Scientist: The target is glycoprotein hormone alpha-2: MPMASPQTLLFCLLFLVVTEGRGQQAAIPGCHLHPFNVTVRSDRQGTCQGSHVAQACVGHCESSAFPSRYSVLVASGYRHNVTSISQCCTITGLRKVKVQLQCGGGRREELEIFTARACQCDMCRLSRY

The starting nanobody, numbered sequentially along its chain, is: QVQLQESGGGLVQAGGSLRLSCAASGSTYGILSMGWYRQAPGKEREFVATILFDGSTDYADSVKGRFTISRDNAKNTVYLQMNSLKPEDTAVYYCAVNKLILGRPPTIDVYWGQGTQVTVSS

The two are predicted to dock like this:
Amino acid sequence: MPMASPQTLLFCLLFLVVTEGRGQQAAIPGCHLHPFNVTVRSDRQGTCQGSHVAQACVGHCESSAFPSRYSVLVASGYRHNVTSISQCCTITGLRKVKVQLQCGGGRREELEIFTARACQCDMCRLSRY
Amino acid sequence: QVQLQESGGGLVQAGGSLRLSCAASGSTYGILSMGWYRQAPGKEREFVATILFDGSTDYADSVKGRFTISRDNAKNTVYLQMNSLKPEDTAVYYCAVNKLILGRPPTIDVYWGQGTQVTVSS
């Protein structure tokens, strides 16, 4: 099933979904800002566009599974004998940036877009879109 | 393709209030932000307010404390509550929607409404 929301897809672009075991001391942290080129187009007149280096969050986050504590076993009627914890590489802050667009006739226009300012491994979130 | 329908403009006395609405329809997946710009005759278009997909908001300094932007996600509709209006708020107000198009490279497309006139008489 595709995650149909582009906001969800933007967050998915920020995650490397590869889960690594803990066989060695993992490089930490696994979730960092990375630059990406984005094209911004304004179609009111159909003629303005520009490129900007935006920031995304990209990386790996820890996922763990371990035998459930006895209290969890009892509470679940012994149905949940494994406890799993997963984290996702997530944007934790946004920054407003101004983008210059080139329009026909040598004119320039300015628009504001938002980009990632900070990244963190955090509990994964469901898309609301 | 995103279609934007604006409403709520008009003539109001200084100190009064108006509420603008902008409903987005069509291909609404990928909307990162919805917001408002305004343009007075002979002037450049200026940023007014925006609301992002995570609910955070931003305002131009000239409208902070007087204007409030909000969004109804179920209806893909953004609202601009404009209070304590001043004659310098007179302008055509444009709804703008930033939509992310995934690709290589990714693109942000900005869609505009046709505008709604707000006139504040002294």

Every structure and binding outcome here is predicted, not measured.

Is L32G/F53N/I108F in the binder bad news for binding?

Colleague: Yes, the prediction is worse, with no reliable pose. In the template, our best design so far, L32 in CDR1 has no lasting contact, but F53 in CDR2 rests against target Y129 and hydrogen-bonds to it through the backbone. I108 in CDR3 packs against target V38 and V40, with backbone bonds to T39 and R41. Asparagine gives up an aromatic ring and phenylalanine may crowd the valines, but their effects can't be separated.

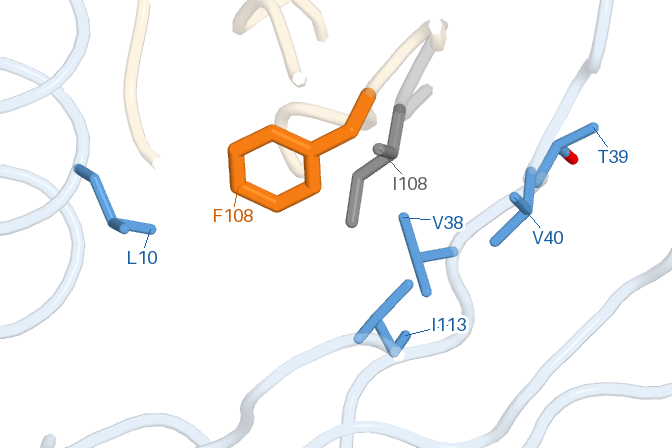
I108F overlaid on the template's pose near target V38, T39, V40 and I113, with the old side chain gray, the new one orange and target residues blue. Only one of the repeated predictions is pictured each time, with dashes for its possible hydrogen bonds; some don't hold up in repeat predictions, and the text doesn't count them.

Scientist: Is the Y29L/V110E/Y111D mutant an improvement or a regression?

Colleague: A predicted regression, without a dependable pose. Binder V110 in CDR3 makes backbone bonds to target R41 and D43 and touches L111. Its neighbour Y111 grazes target D43, while Y29 in CDR1 has no steady partner. New negative charges beside an aspartate and a leucine may be unwelcome.

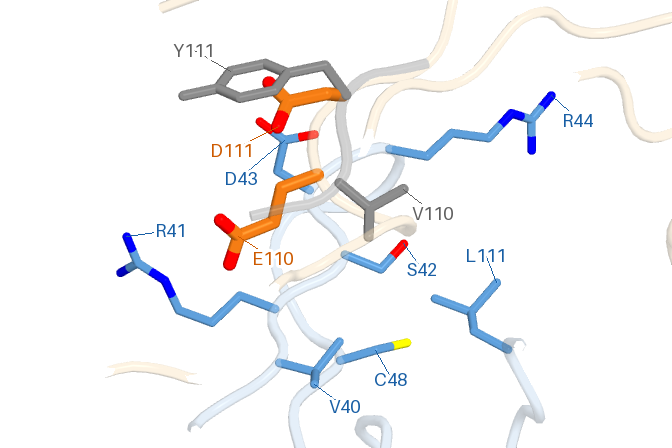
V110E and Y111D overlaid on the template's pose near target R41, D43 and L111.

Scientist: Tell me what I31L does to affinity.

Colleague: It lowers predicted affinity and leaves the pose uncertain. Binder I31 in CDR1 has no consistent target contact, so the contacts don't explain this. Moving the side chain's branch point might alter the loop's shape.

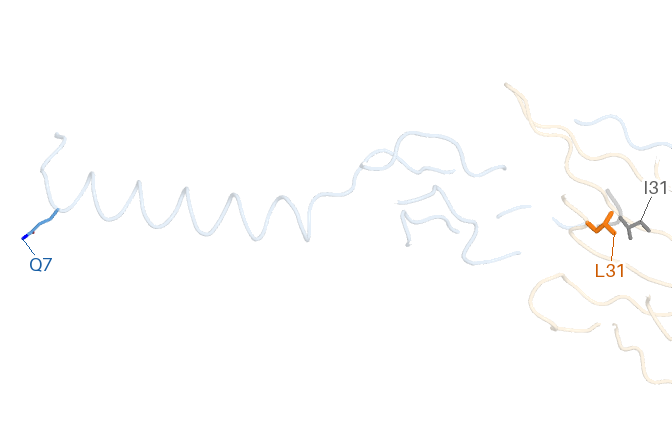
I31L with target Q7.

Scientist: How does Y29L/I31L/L32T change affinity?

Colleague: It probably lowers it, as the prediction again finds no settled pose. None of these CDR1 residues holds the target steadily in the template. I31L is unfavorable alone, so we learn little about the other replacements.

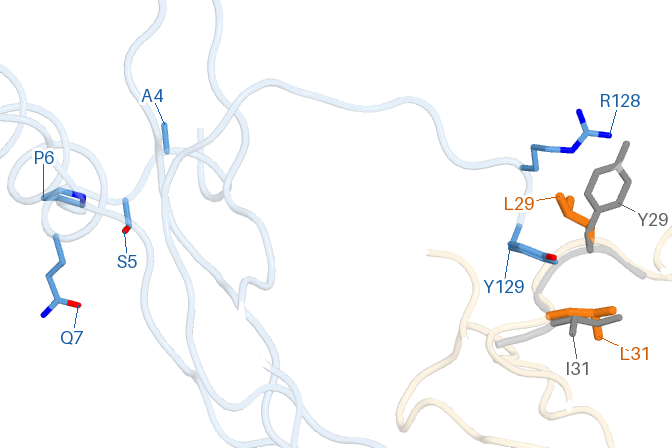
Y29L and I31L with target Q7, R128 and Y129.

Scientist: Sort L102I/I108W/D109Q: stronger binder, weaker binder or no change?

Colleague: Weaker, by prediction, with no trustworthy pose. All are in CDR3, where L102 has no regular contact. Glutamine removes the charge behind binder D109's salt bridge with target R41, and tryptophan may be too bulky where I108 meets target V38 and V40. Either could matter.

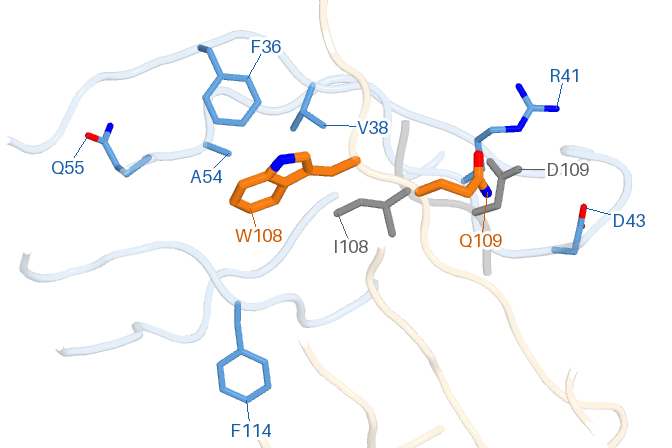
I108W and D109Q with target F36, V38, R41 and D43.

Scientist: Tell me plainly whether F53Y/L100Y helps or harms binding.

Colleague: It harms predicted binding, and the pose becomes doubtful. Binder F53 lies against target Y129, while L100 in CDR3 has no stable contact. Both replacements bring a hydroxyl, which can be costly to bury without a partner, but I can't say that happens here. The starting design remains the template.

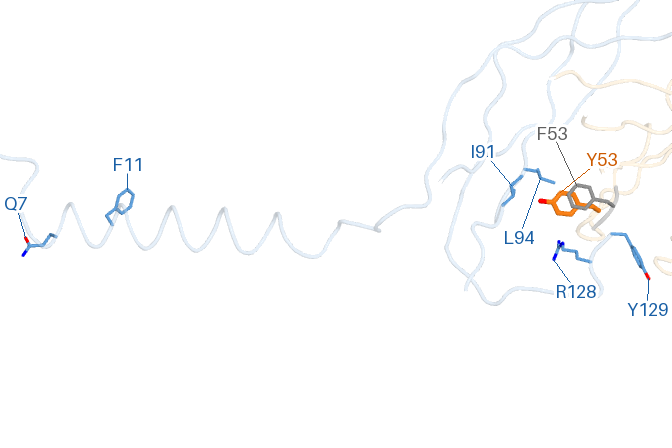
F53Y with target I91, L94, R128 and Y129.

Scientist: Is S56K/N98K bad news for binding?

Colleague: No, it's good news in the prediction, and becomes the template. Binder K56 in CDR2 brushes target L94, as the serine does. In CDR3, N98 skims target E112 and I113, and K98 only E112. Elsewhere, binder Y37 gains a hydrogen bond to target E112, and binder D109 now packs against target R41. Binder F53 and R71 lose their packing on target Y129, and binder V110 loses its backbone bond to target D43. Positive charge near the glutamate may help, though neither lysine forms a salt bridge or is tested alone.

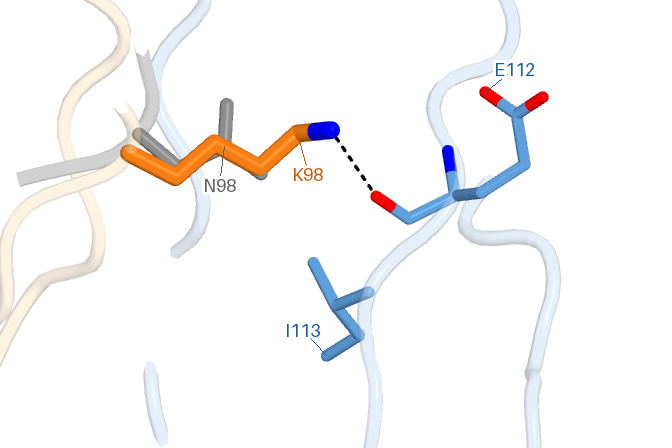
N98K with target E112 and I113.

Scientist: Is L102R an improvement or a regression over that template?

Colleague: A large predicted regression, with no credible pose. Binder L102 has no lasting hold on the target, so contacts offer no explanation for the cost of a charged side chain here.

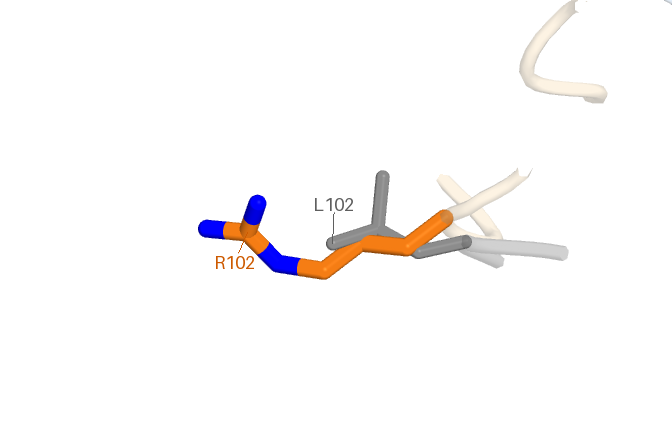
L102R overlaid on the template's pose, with no target residue close enough to draw.

Scientist: What does F53W/D54N do to affinity?

Colleague: It sharply lowers predicted affinity, and no clear pose emerges. In CDR2, F53 now only grazes target I91 and L94, and D54 grazes target L94. The mutant enlarges a ring and removes a charge, but such light contacts don't account for the drop.

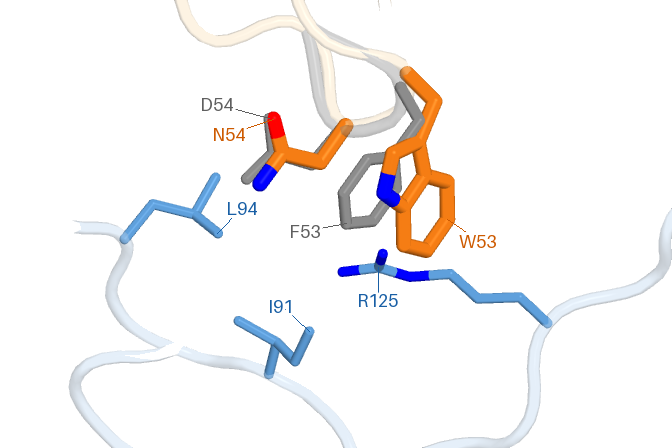
F53W and D54N overlaid on the template's pose near target I91, L94 and R125.

Scientist: How does T50V/V110T change affinity?

Colleague: It probably lowers it a great deal, and the predicted pose is unreliable. Binder T50 in CDR2 sits against target F114. Binder V110 packs against target S42 and L111, with a backbone bond to R41. Both replacements keep roughly the same shape but swap polarity. A hydroxyl at 110 may suit the leucine poorly, or the one removed from 50 may matter.

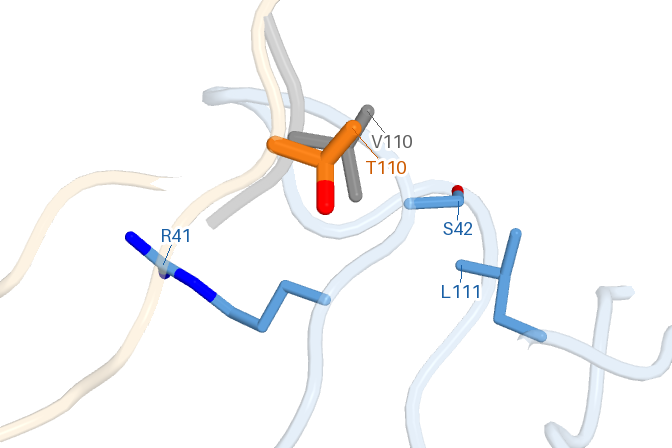
V110T overlaid on the template's pose near target R41, S42 and L111.

Scientist: Is L52I/D54F stronger, weaker or unchanged?

Colleague: Much weaker in the prediction, with no firm pose. Binder L52 in CDR2 leans on target F114, while binder D54 only skims target L94. Isoleucine branches closer to the backbone and might fit that ring less well, though the bulky phenylalanine at 54 could equally be responsible.

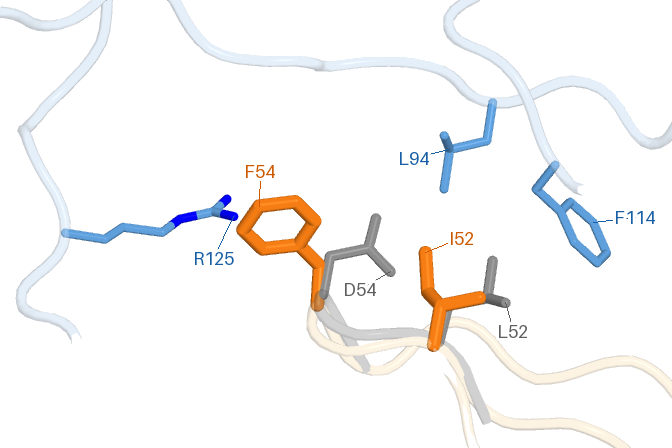
L52I and D54F overlaid on the template's pose near target L94, F114 and R125.

Scientist: Does F53W/L100F/D109E help or harm?

Colleague: It helps predicted binding and becomes the template. Binder W53 packs against target L94, which F53 only grazes. Binder F100 lightly touches target F36 and V38, where L100 has no steady contact. Binder E109 keeps the salt bridge to target R41, though not the aspartate's packing. Larger rings may reach these nonpolar residues better, but the credit belongs to the set. With F53W/D54N faring so badly, tryptophan's value seems to depend on its company.

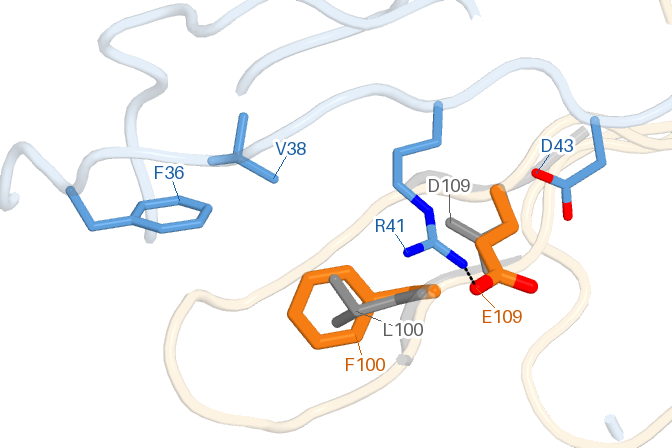
D109E and L100F with target F36, V38, R41 and D43.

Scientist: On this template, is L102R bad news?

Colleague: No, this time the prediction improves, and we carry it forward. Binder R102 has no persistent target contact, just like the leucine. Elsewhere, binder W53 trades target L94 for Y129, and binder D58 gains packing against target K96. The effect looks indirect, and the contacts don't explain the reversal. The earlier L102R mutant differs only in lacking F53W/L100F/D109E, so that background matters.

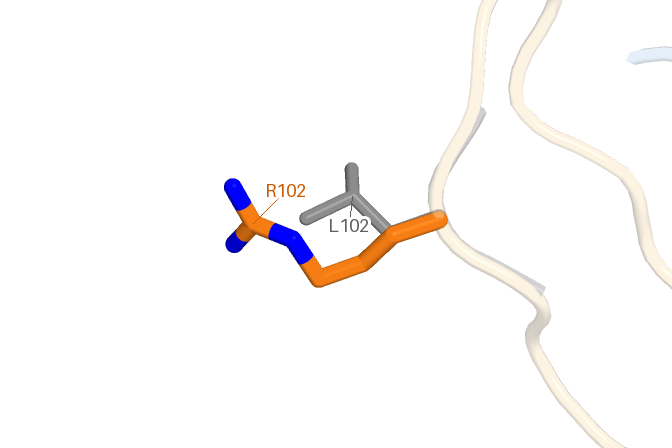
L102R, with no target residue near enough to show.

Scientist: Is L52W/I108F an improvement or a regression?

Colleague: A severe predicted regression, with no convincing pose. Binder L52 contacts target F114. Binder I108 nestles against target V38 and I113, with backbone bonds to T39 and R41. Large rings may overcrowd either site. Every mutant with an aromatic at 108 fares worse, though each carries other replacements too.

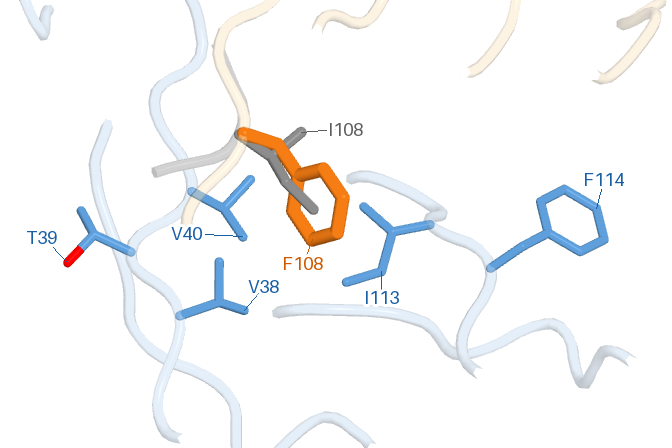
I108F overlaid on the template's pose near target V38, T39, V40 and I113.

Scientist: Tell me what D54N/T107V does to affinity.

Colleague: It raises predicted affinity, so we keep both. Binder N54 brushes target L94 just as the aspartate does, and V107 in CDR3 lies against target T39 and R41 just as the threonine does. The unchanged contacts don't explain the gain, although valine does favor an extended strand. W53 and N54, unfavorable together on an earlier template, now coexist.

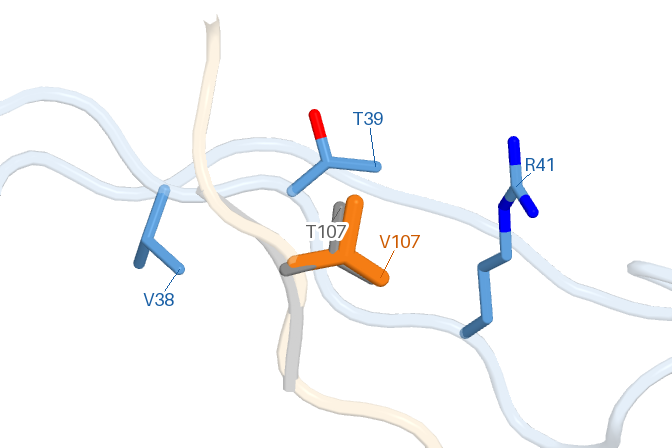
T107V with target V38, T39 and R41.

Scientist: Which design is best overall?

Colleague: This last mutant, which carries F53W/D54N/S56K/N98K/L100F/L102R/T107V/D109E. It is predicted to bind far better than the start, and its modelled interface is confident.

Its sequence is: QVQLQESGGGLVQAGGSLRLSCAASGSTYGILSMGWYRQAPGKEREFVATILWNGKTDYADSVKGRFTISRDNAKNTVYLQMNSLKPEDTAVYYCAVKKFIRGRPPVIEVYWGQGTQVTVSS

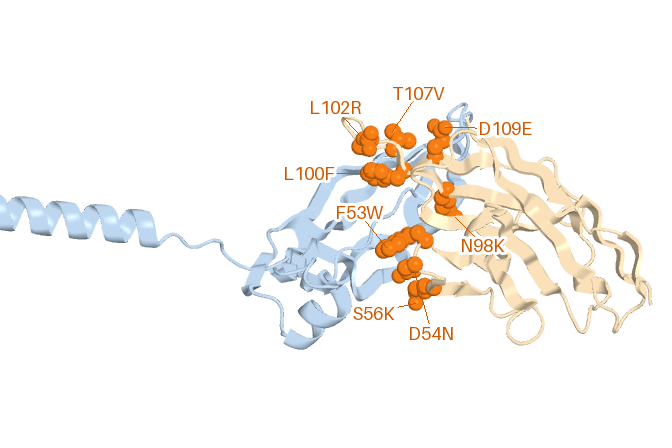
The whole final complex, with the target pale blue, the binder pale orange and side chains that differ from the start as orange spheres.

Scientist: What does this target want from a binder?

Colleague: The predictions favor a CDR3 that runs alongside the target's strand, with binder P106, I108 and V110 making backbone bonds to target T39 and R41. Compact nonpolar side chains suit that stretch: binder V107 against target T39 and R41, I108 against V38 and I113, and V110 against S42 and L111. An acidic residue at binder 109 pairs with target R41, and framework W112 hydrogen-bonds to the backbone of target S42.

Around that core, the best design places binder rings against the target: F100 on F36, W53 on I91 and Y29 on R128. Binder L52, K56 and D58 gather on target F114, with D58 also forming a salt bridge to target K96, despite the like charge of E112 nearby. Binder K98 packs against target L111.

The predictions argue against I31L. More tentatively, since these come only in combinations, they disfavor aromatics at binder 108, polar residues at 110, losing the charge at 109 and replacing L52. They also favor judging each replacement in its own background, because even a residue with no steady contact, such as binder R102, can hurt one template and help another.